A methionine lay near the middle of the site on Protein FAM33A from Caerostris, in a long helical surface where leucines and other nonpolar side chains mingled with charged ones. The starting binder, a 64-residue minibinder, laid two helices along this surface. All structures and outcomes here were predicted by computation, and none was tested by experiment.

The target sequence, possibly a single domain of the protein: MYKNRKRNFQHLVQLIEEIESTFLYASNSFDCLRQELNAHTSLDPEKLTACDCRVREQDSKTLLKVLQEHRKMTEELKELCKMIVCEVKDYNHPALLNRQKDINLKITELLDNLSHEELQVDQYQIKLFRQISSTIAKSE

The starting binder: STKAILKRFMAAFRALFSLALRLLSFLSDDDDDDDGDSRIARIQRAIDSSYESFSKEYDEARKR

This is the structural model for those sequences.
Amino acid sequence: MYKNRKRNFQHLVQLIEEIESTFLYASNSFDCLRQELNAHTSLDPEKLTACDCRVREQDSKTLLKVLQEHRKMTEELKELCKMIVCEVKDYNHPALLNRQKDINLKITELLDNLSHEELQVDQYQIKLFRQISSTIAKSE
Amino acid sequence: STKAILKRFMAAFRALFSLALRLLSFLSDDDDDDDGDSRIARIQRAIDSSYESFSKEYDEARKR
């Protein structure tokens, strides 16, 4: 019998634990980024000058690109999690199946949270643009 | 907090890369799977591209 122990229970548990650990790093990075986003969007554009709104509009573009890069990272993590699905199903251990399903759901929730923050930044950019346009129209 | 964001993002990417190497090695040991090397290269390029884009955007924003 040439079957190696690389695909035994302990190896699958280790892979799932590494996916879970990588998720924690990704979630921690997102939490740090979300704090910056909340600070950024907390300033009402109606209380800003047109110059300040233009600066903030550029900052918003930068933050949106950072969110997109974080989404790319999190999507790669989801793909890695999906790649072990067949191995977990073939081993057919209920605890491993549940654990893989649970972490896949958590990764999906992180992607949903990233999408929510992207929408919030997009909506804030619209408010900034409206304020710039309104200020110019009034001064003319 | 730009340095803190970059530090944590890089830690997450390092963890992702390490996971990718271990997972693809695990999947390819009993299979004849040339796709494993292509997947590693794709993930490595995605990590490198994201790091460069992330670093560039934060350096530019910080200088304003």

Each variant was made from, and compared with, the best design so far, called the template. The starting binder was the first template.

The first variant changed F to A at position 9, A to G at position 11 and F to K at position 54. The predicted effect on binding was strongly negative. In the template, binder F9 lay against target E69, H70 and M73, binder A11 against target Y25, and binder F54 against target V66. The variant could not be placed reliably on the target. Losing two aromatic rings may have cost packing, and glycine tends to weaken a helix, but these effects could not be separated.

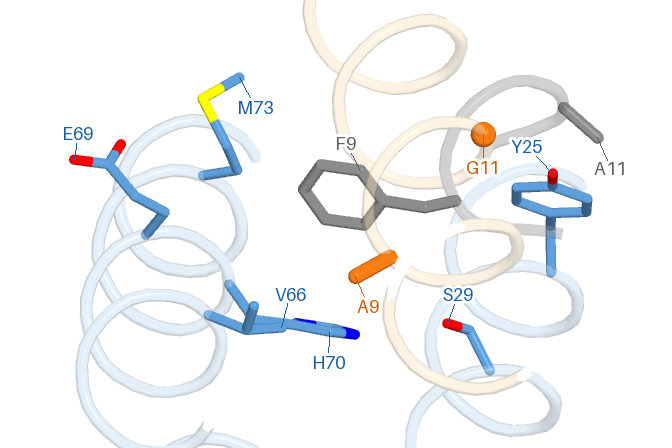
F to A at position 9 and A to G at position 11 near target Y25, H70 and M73, with old side chains gray, new ones orange and target residues blue. Each close-up shows one of several predicted models, with close polar atoms joined by dashes; the text follows the consensus of the predictions, so the two can differ.

Next came D to Q at position 31. It would seem that this edit left predicted affinity about where it was. Neither side chain made a lasting contact from this binder loop, so the charge probably mattered little there. The template was kept.

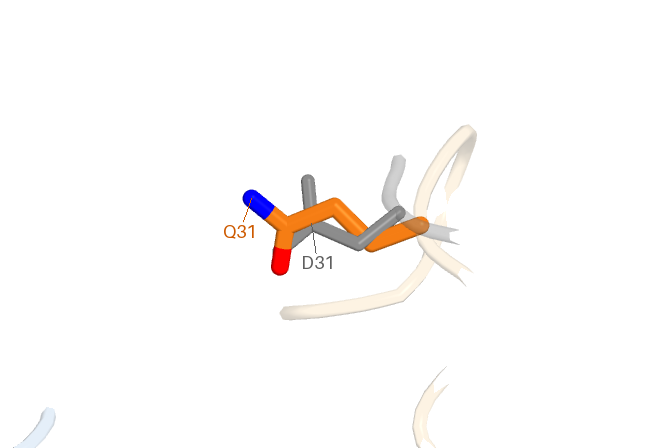
D to Q at position 31, with the old binder laid onto the new pose and no target residue close enough to draw.

Changing F to L at position 26, A to G at position 46 and R to K at position 64 was predicted to be highly unfavorable. Binder F26 had nestled among target R7, H11, L12, L15 and E87, with a backbone hydrogen bond to R7. Binder A46 had touched target E76, while binder R64 had met target Q58 and hydrogen-bonded to T62. No dependable pose remained. Leucine may have underfilled the ring's space, though either other edit could have contributed.

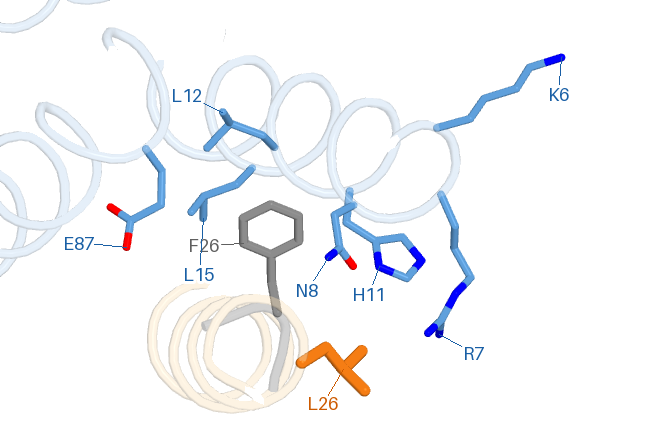
F to L at position 26, among target R7, H11, L12, L15 and E87.

Another variant combined S to N at position 1, L to K at position 23 and F to V at position 54. The computed effect on binding was negative. Binder L23 had packed against target L15, L80, M83 and I84, whereas the lysine lay by target H11 and hydrogen-bonded to Q14. Binder N1 lost the hydrogen bond to target E36, binder V54 met target E69 instead of V66, and the pose shifted. A charged side chain plausibly suited the leucine's nonpolar patch poorly, although that edit was not isolated.

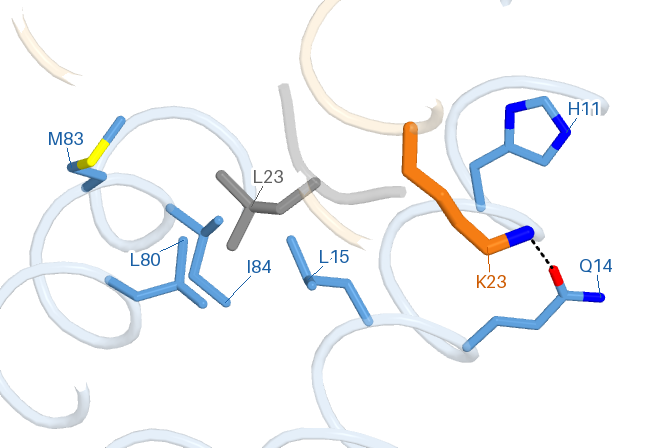
L to K at position 23, with target H11, Q14, L15, L80, M83 and I84.

A to L at position 61, made alone, appeared to leave predicted affinity lower. Near the end of the binder's second helix, the alanine had rested on target T62. The leucine reached target D59 and L63 instead, and the distant salt bridge between binder R42 and target E76 disappeared. The added bulk may have disturbed how that helix sat.

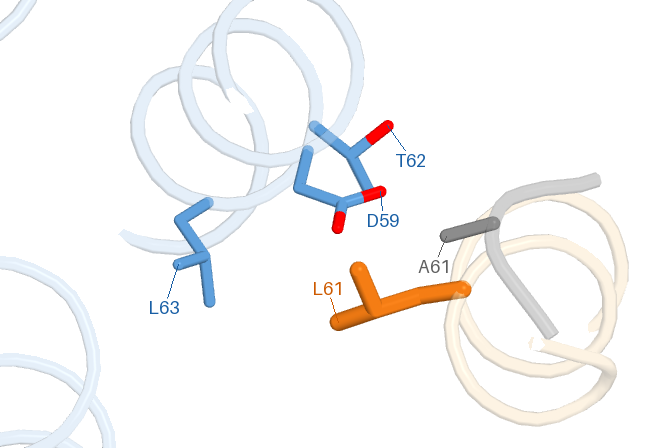
A to L at position 61, beside target D59, T62 and L63.

For L to F at position 23, the prediction was unfavorable. The ring kept contact with target L15 but exchanged L80, M83 and I84 for H11 and L12. Binder L27 also lost target M83, and gains elsewhere, including a salt bridge from binder R39 to target E79, did not compensate. Like the lysine, phenylalanine had left the patch around target L80, suggesting that shape mattered here as well as hydrophobicity.

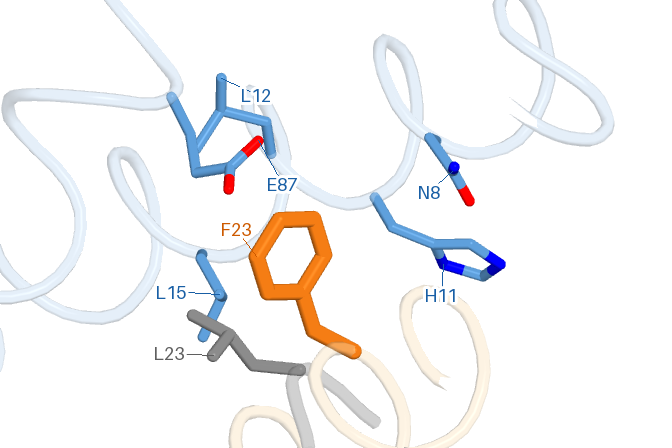
L to F at position 23 near target H11, L12 and L15, with the old binder laid onto the new pose.

The effect of L to F at position 16 on modelled binding was strongly negative. From the middle of the first helix, binder L16 had fitted among target T22, M73, E76, L77 and L80. With phenylalanine, no convincing arrangement of the complex emerged. A position so enclosed probably had no room for a larger, rigid ring.

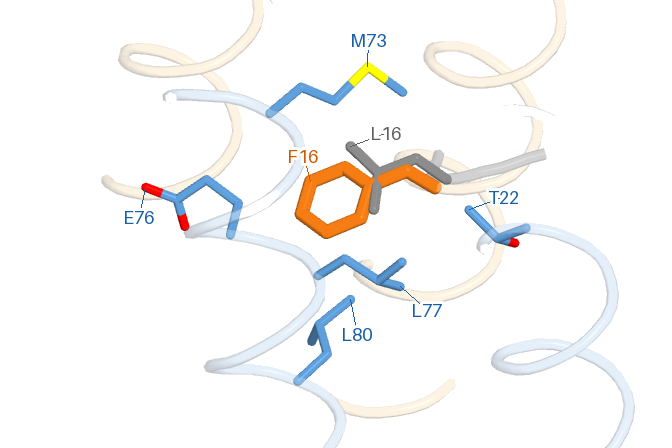
L to F at position 16, among target T22, M73, E76, L77 and L80.

L to F at position 16 was then combined with I to T at position 5 and Y to A at position 58. It would seem that these edits left predicted affinity far lower. Binder I5 had packed against target C32, L33 and E36, and binder Y58 against target V66, but the variant's placement was uncertain. Since the phenylalanine alone had already done great harm, this revealed little about the other two edits.

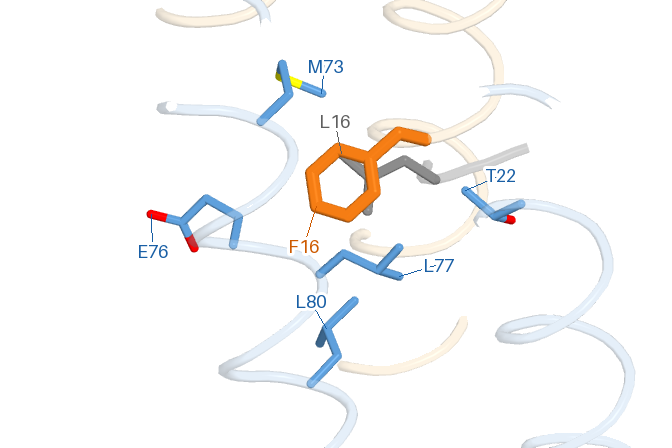
L to F at position 16 in the combined variant, with target T22, M73, L77 and L80.

Together, F to I at position 9, E to Q at position 57 and R to E at position 64 were computed to be highly unfavorable. They removed the binder's ring beside target H70 and M73, the charge that paired with target K65, and the arginine that hydrogen-bonded to target T62. Each loss was a plausible cause, and without a trustworthy pose none could be singled out.

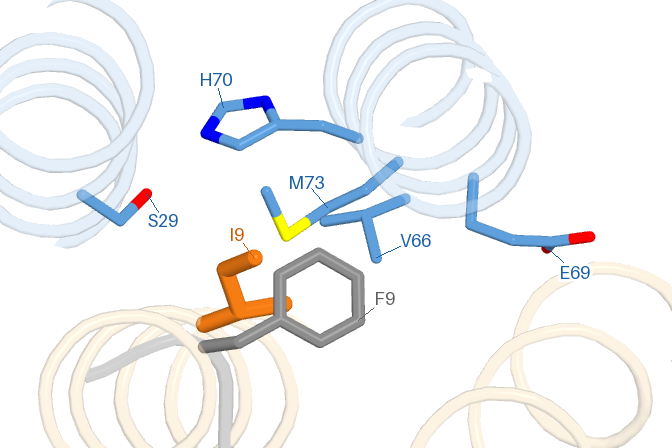
F to I at position 9, near target V66, E69, H70 and M73.

The predicted effect of A to L at position 15 on binding was strongly negative. Binder A15 had sat against target T22 and Y25, and the leucine variant found no settled position. An interface alanine can look like room for improvement, but its short side chain may be what lets two helices approach closely.

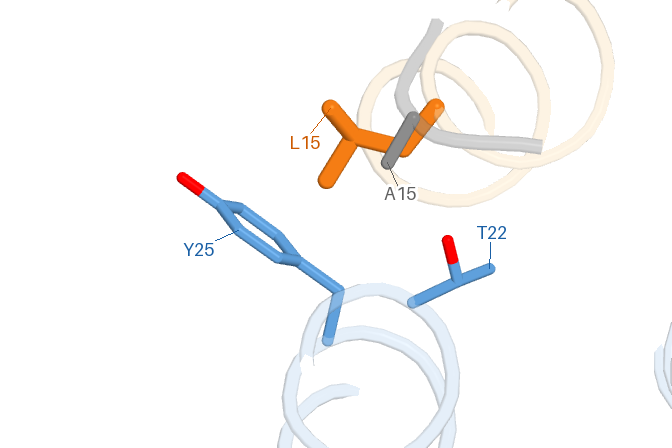
A to L at position 15, facing target T22 and Y25.

L to I at position 24 seemed to leave computed affinity essentially unchanged. Both side chains only grazed target M83, so their different branching probably had little to act on. The edit was not carried forward.

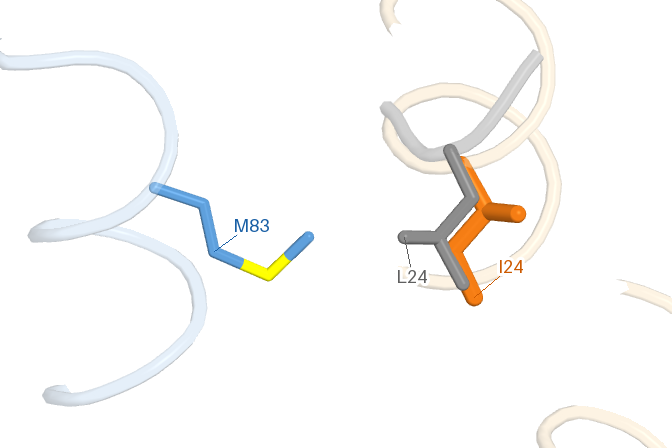
L to I at position 24, beside target M83.

A to V at position 15 was predicted to be highly unfavorable. Valine is smaller than leucine, yet it too gave no reliable pose. Its branching near the backbone suits helices less well, but the simplest reading of both results was that the space against target T22 and Y25 held little more than a methyl group.

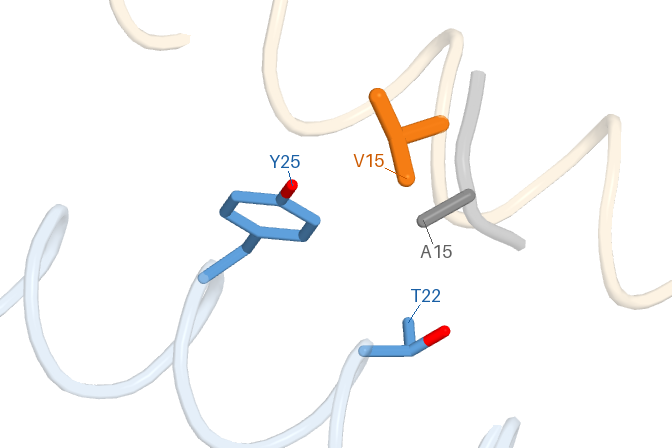
A to V at position 15, facing target T22 and Y25.

The effect of A to Q at position 12 on predicted binding was negative. Binder A12 had been tucked against target Y25 and M73, and the glutamine variant could not be positioned with confidence. A long polar side chain was probably hard to accommodate in that close, largely nonpolar contact.

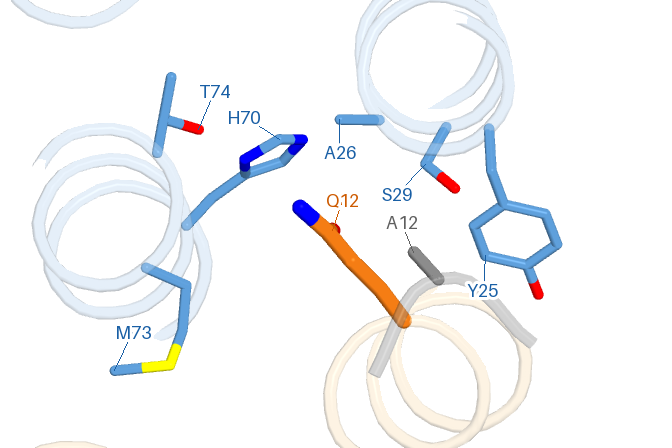
A to Q at position 12, with target Y25, A26, S29 and M73.

The next variant changed F to L at position 13, D to R at position 30 and D to R at position 59. It would seem that these edits left predicted affinity far higher, and this became the template. Binder F13 had touched target M73, while the leucine reached both H70 and M73. In the binder's loop, D30 had only brushed target R7, whereas the arginine formed a salt bridge with target E87. Binder position 59 had no lasting contact before or after.

The pose also shifted. Binder T2 gained target D59 and L63, while binder R8 left target S29 and C32, and binder F9 left target E69. The smaller side chain at position 13 and the new charge pair may both have helped the binder resettle, but no single edit could be credited.

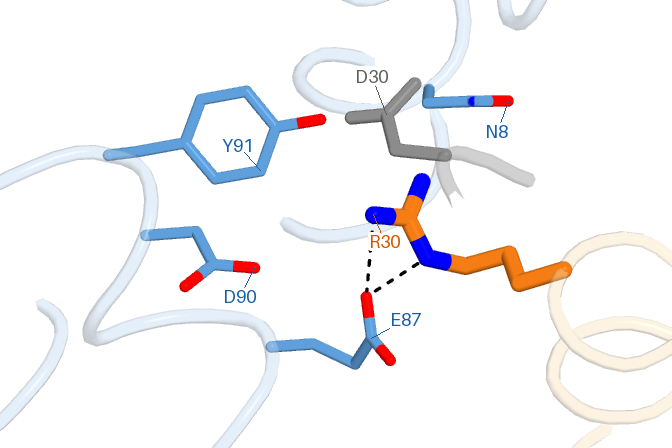
D to R at position 30 near target N8, E87, D90 and Y91, with the old binder laid onto the new pose.

On this template, L to E at position 13 was predicted to be favorable. The glutamate kept the packing against target M73 and made a hydrogen bond to target H70, which leucine had merely touched. Its methylene groups could lie along the methionine while its carboxylate engaged the histidine, a likely reason for the gain. Binder L16 and I47 also gained target M73, although binder S53 lost its hydrogen bond to target E69. This variant became the template.

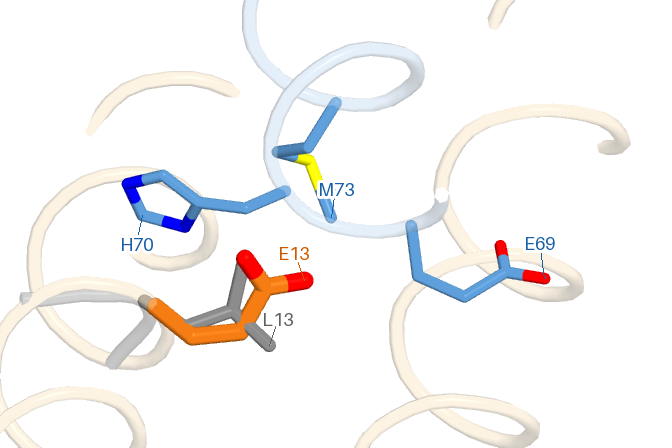
L to E at position 13, with target E69, H70 and M73.

Then came L to I at position 6, F to M at position 9 and S to I at position 50. Their computed effect on binding was neutral, and the template stayed. Binder M9 retained the ring's partners, target L33, V66, L67 and H70, suggesting that a long, flexible nonpolar chain could stand in there. Binder I6 kept target T62 and L63 but lost V66. Binder I50 traded hydrogen bonds to target E69 for packing against E69, K72 and M73. Gains and losses may have cancelled.

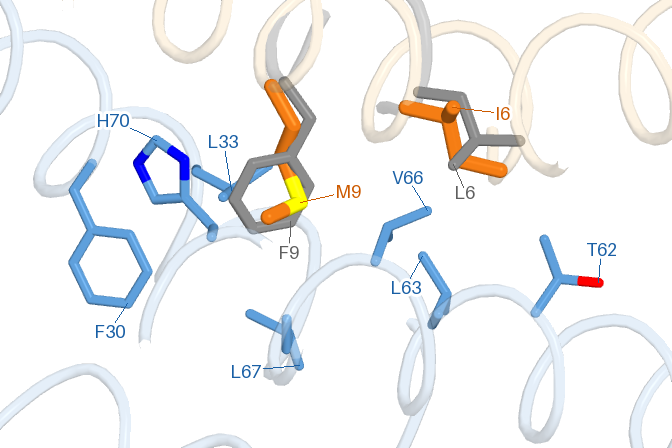
F to M at position 9 and L to I at position 6, with target L33, L63, V66, L67 and H70.

Changing E to M at position 13, F to Y at position 17 and R to E at position 42 appeared to leave predicted affinity far lower. Binder M13 touched target M73, T74 and L110, without the hydrogen bond to H70. The binder's ring at position 17 moved from target M73 to E76, L77 and L80, and position 42 lost its faint contact with target E76. The pose shifted, parting binder T2 from target D59 and L63. The lost histidine bond was a reasonable suspect, as was repulsion between binder E42 and target E76.

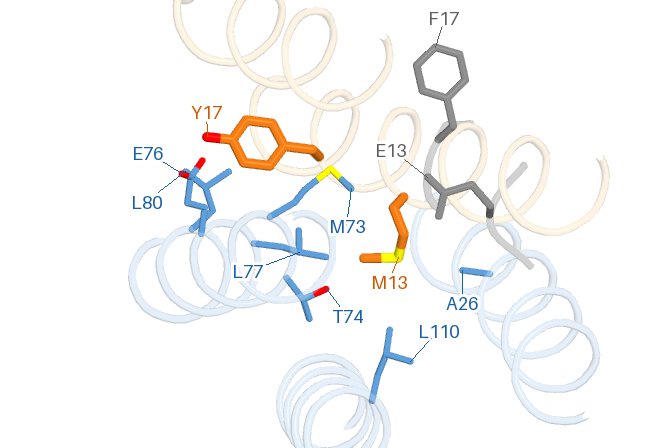
E to M at position 13 and F to Y at position 17 near target M73, T74, E76 and L77, with the old binder laid onto the new pose.

For I to V at position 47, the prediction showed no appreciable effect. The shorter side chain still reached target M73 and E76, so the extra carbon seemed dispensable. Binder R64 gained a salt bridge with target D59, while binder F26 lost target E87. The template was retained.

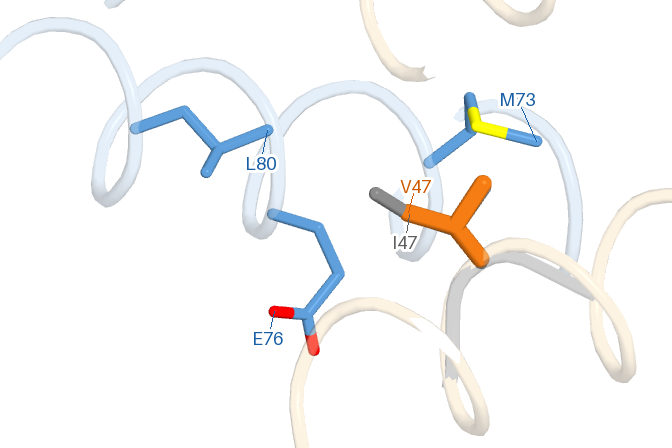
I to V at position 47, beside target M73, E76 and L80.

Another variant joined L to Y at position 23, I to R at position 40 and Y to K at position 51. The predicted effect on binding was strongly negative. Binder Y23 kept target L15, L80 and I84, lost I19, and gained M83, including a hydrogen bond to its backbone. Binder I40 and Y51 had covered target M83 and M73, respectively, but their charged replacements held no steady contact. The pose shifted, and binder T2 lost its hold on target D59 and L63. Both crowding at position 23 and lost packing on the methionines may have contributed.

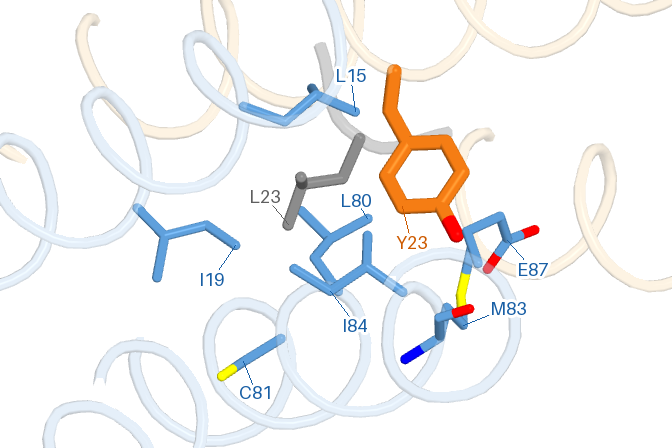
L to Y at position 23, among target L15, I19, L80, M83 and I84.

The best design overall carried F to E at position 13, reached by way of leucine, together with D to R at positions 30 and 59. It was predicted to bind far better than the starting binder, and its interface was modelled with confidence.

Its sequence: STKAILKRFMAAERALFSLALRLLSFLSDRDDDDDGDSRIARIQRAIDSSYESFSKEYREARKR

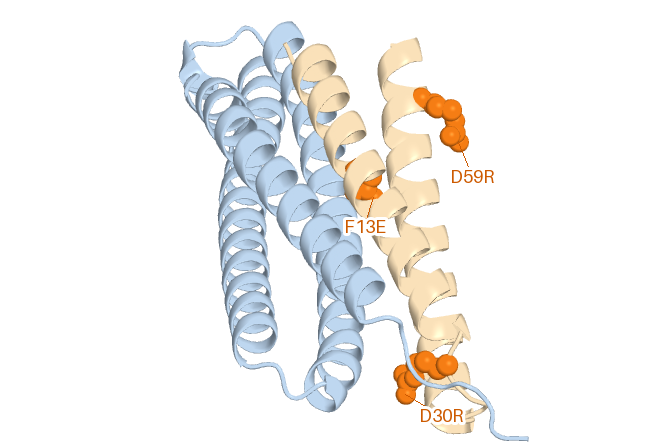
The whole final complex, with the target pale blue, the binder pale orange and the side chains that differ from the start as orange spheres.

The predictions favored a closely fitted nonpolar stripe along the binder's first helix. Binder F9 lay against target L33, V66, L67 and H70, where methionine also seemed acceptable. Binder leucines 16, 19 and 23 covered the surface running from target M73 and L77 to L15 and I84, and binder F26 sat by target R7 and L12. On the second helix, binder I40, I43, I47, Y51 and F54 added nonpolar cover for target M83, L80, M73 and V66, with valine tolerated at position 47.

Around that stripe, the predictions favored polar side chains with matching partners. The clearest was binder E13 with target H70. Binder R30 paired with target E87, though its contribution was never isolated, and binder R8, R22 and R39 paired with target E36, E18 and E79. The changes to avoid were enlarging the binder's alanines at positions 12, 15 and 61, at least in the starting pose, and replacing leucine with an aromatic ring at position 16 or 23. Less certainly, since those edits came in groups, the predictions also disfavored positive charges in place of the packing residues at binder positions 23, 40, 51 and 54.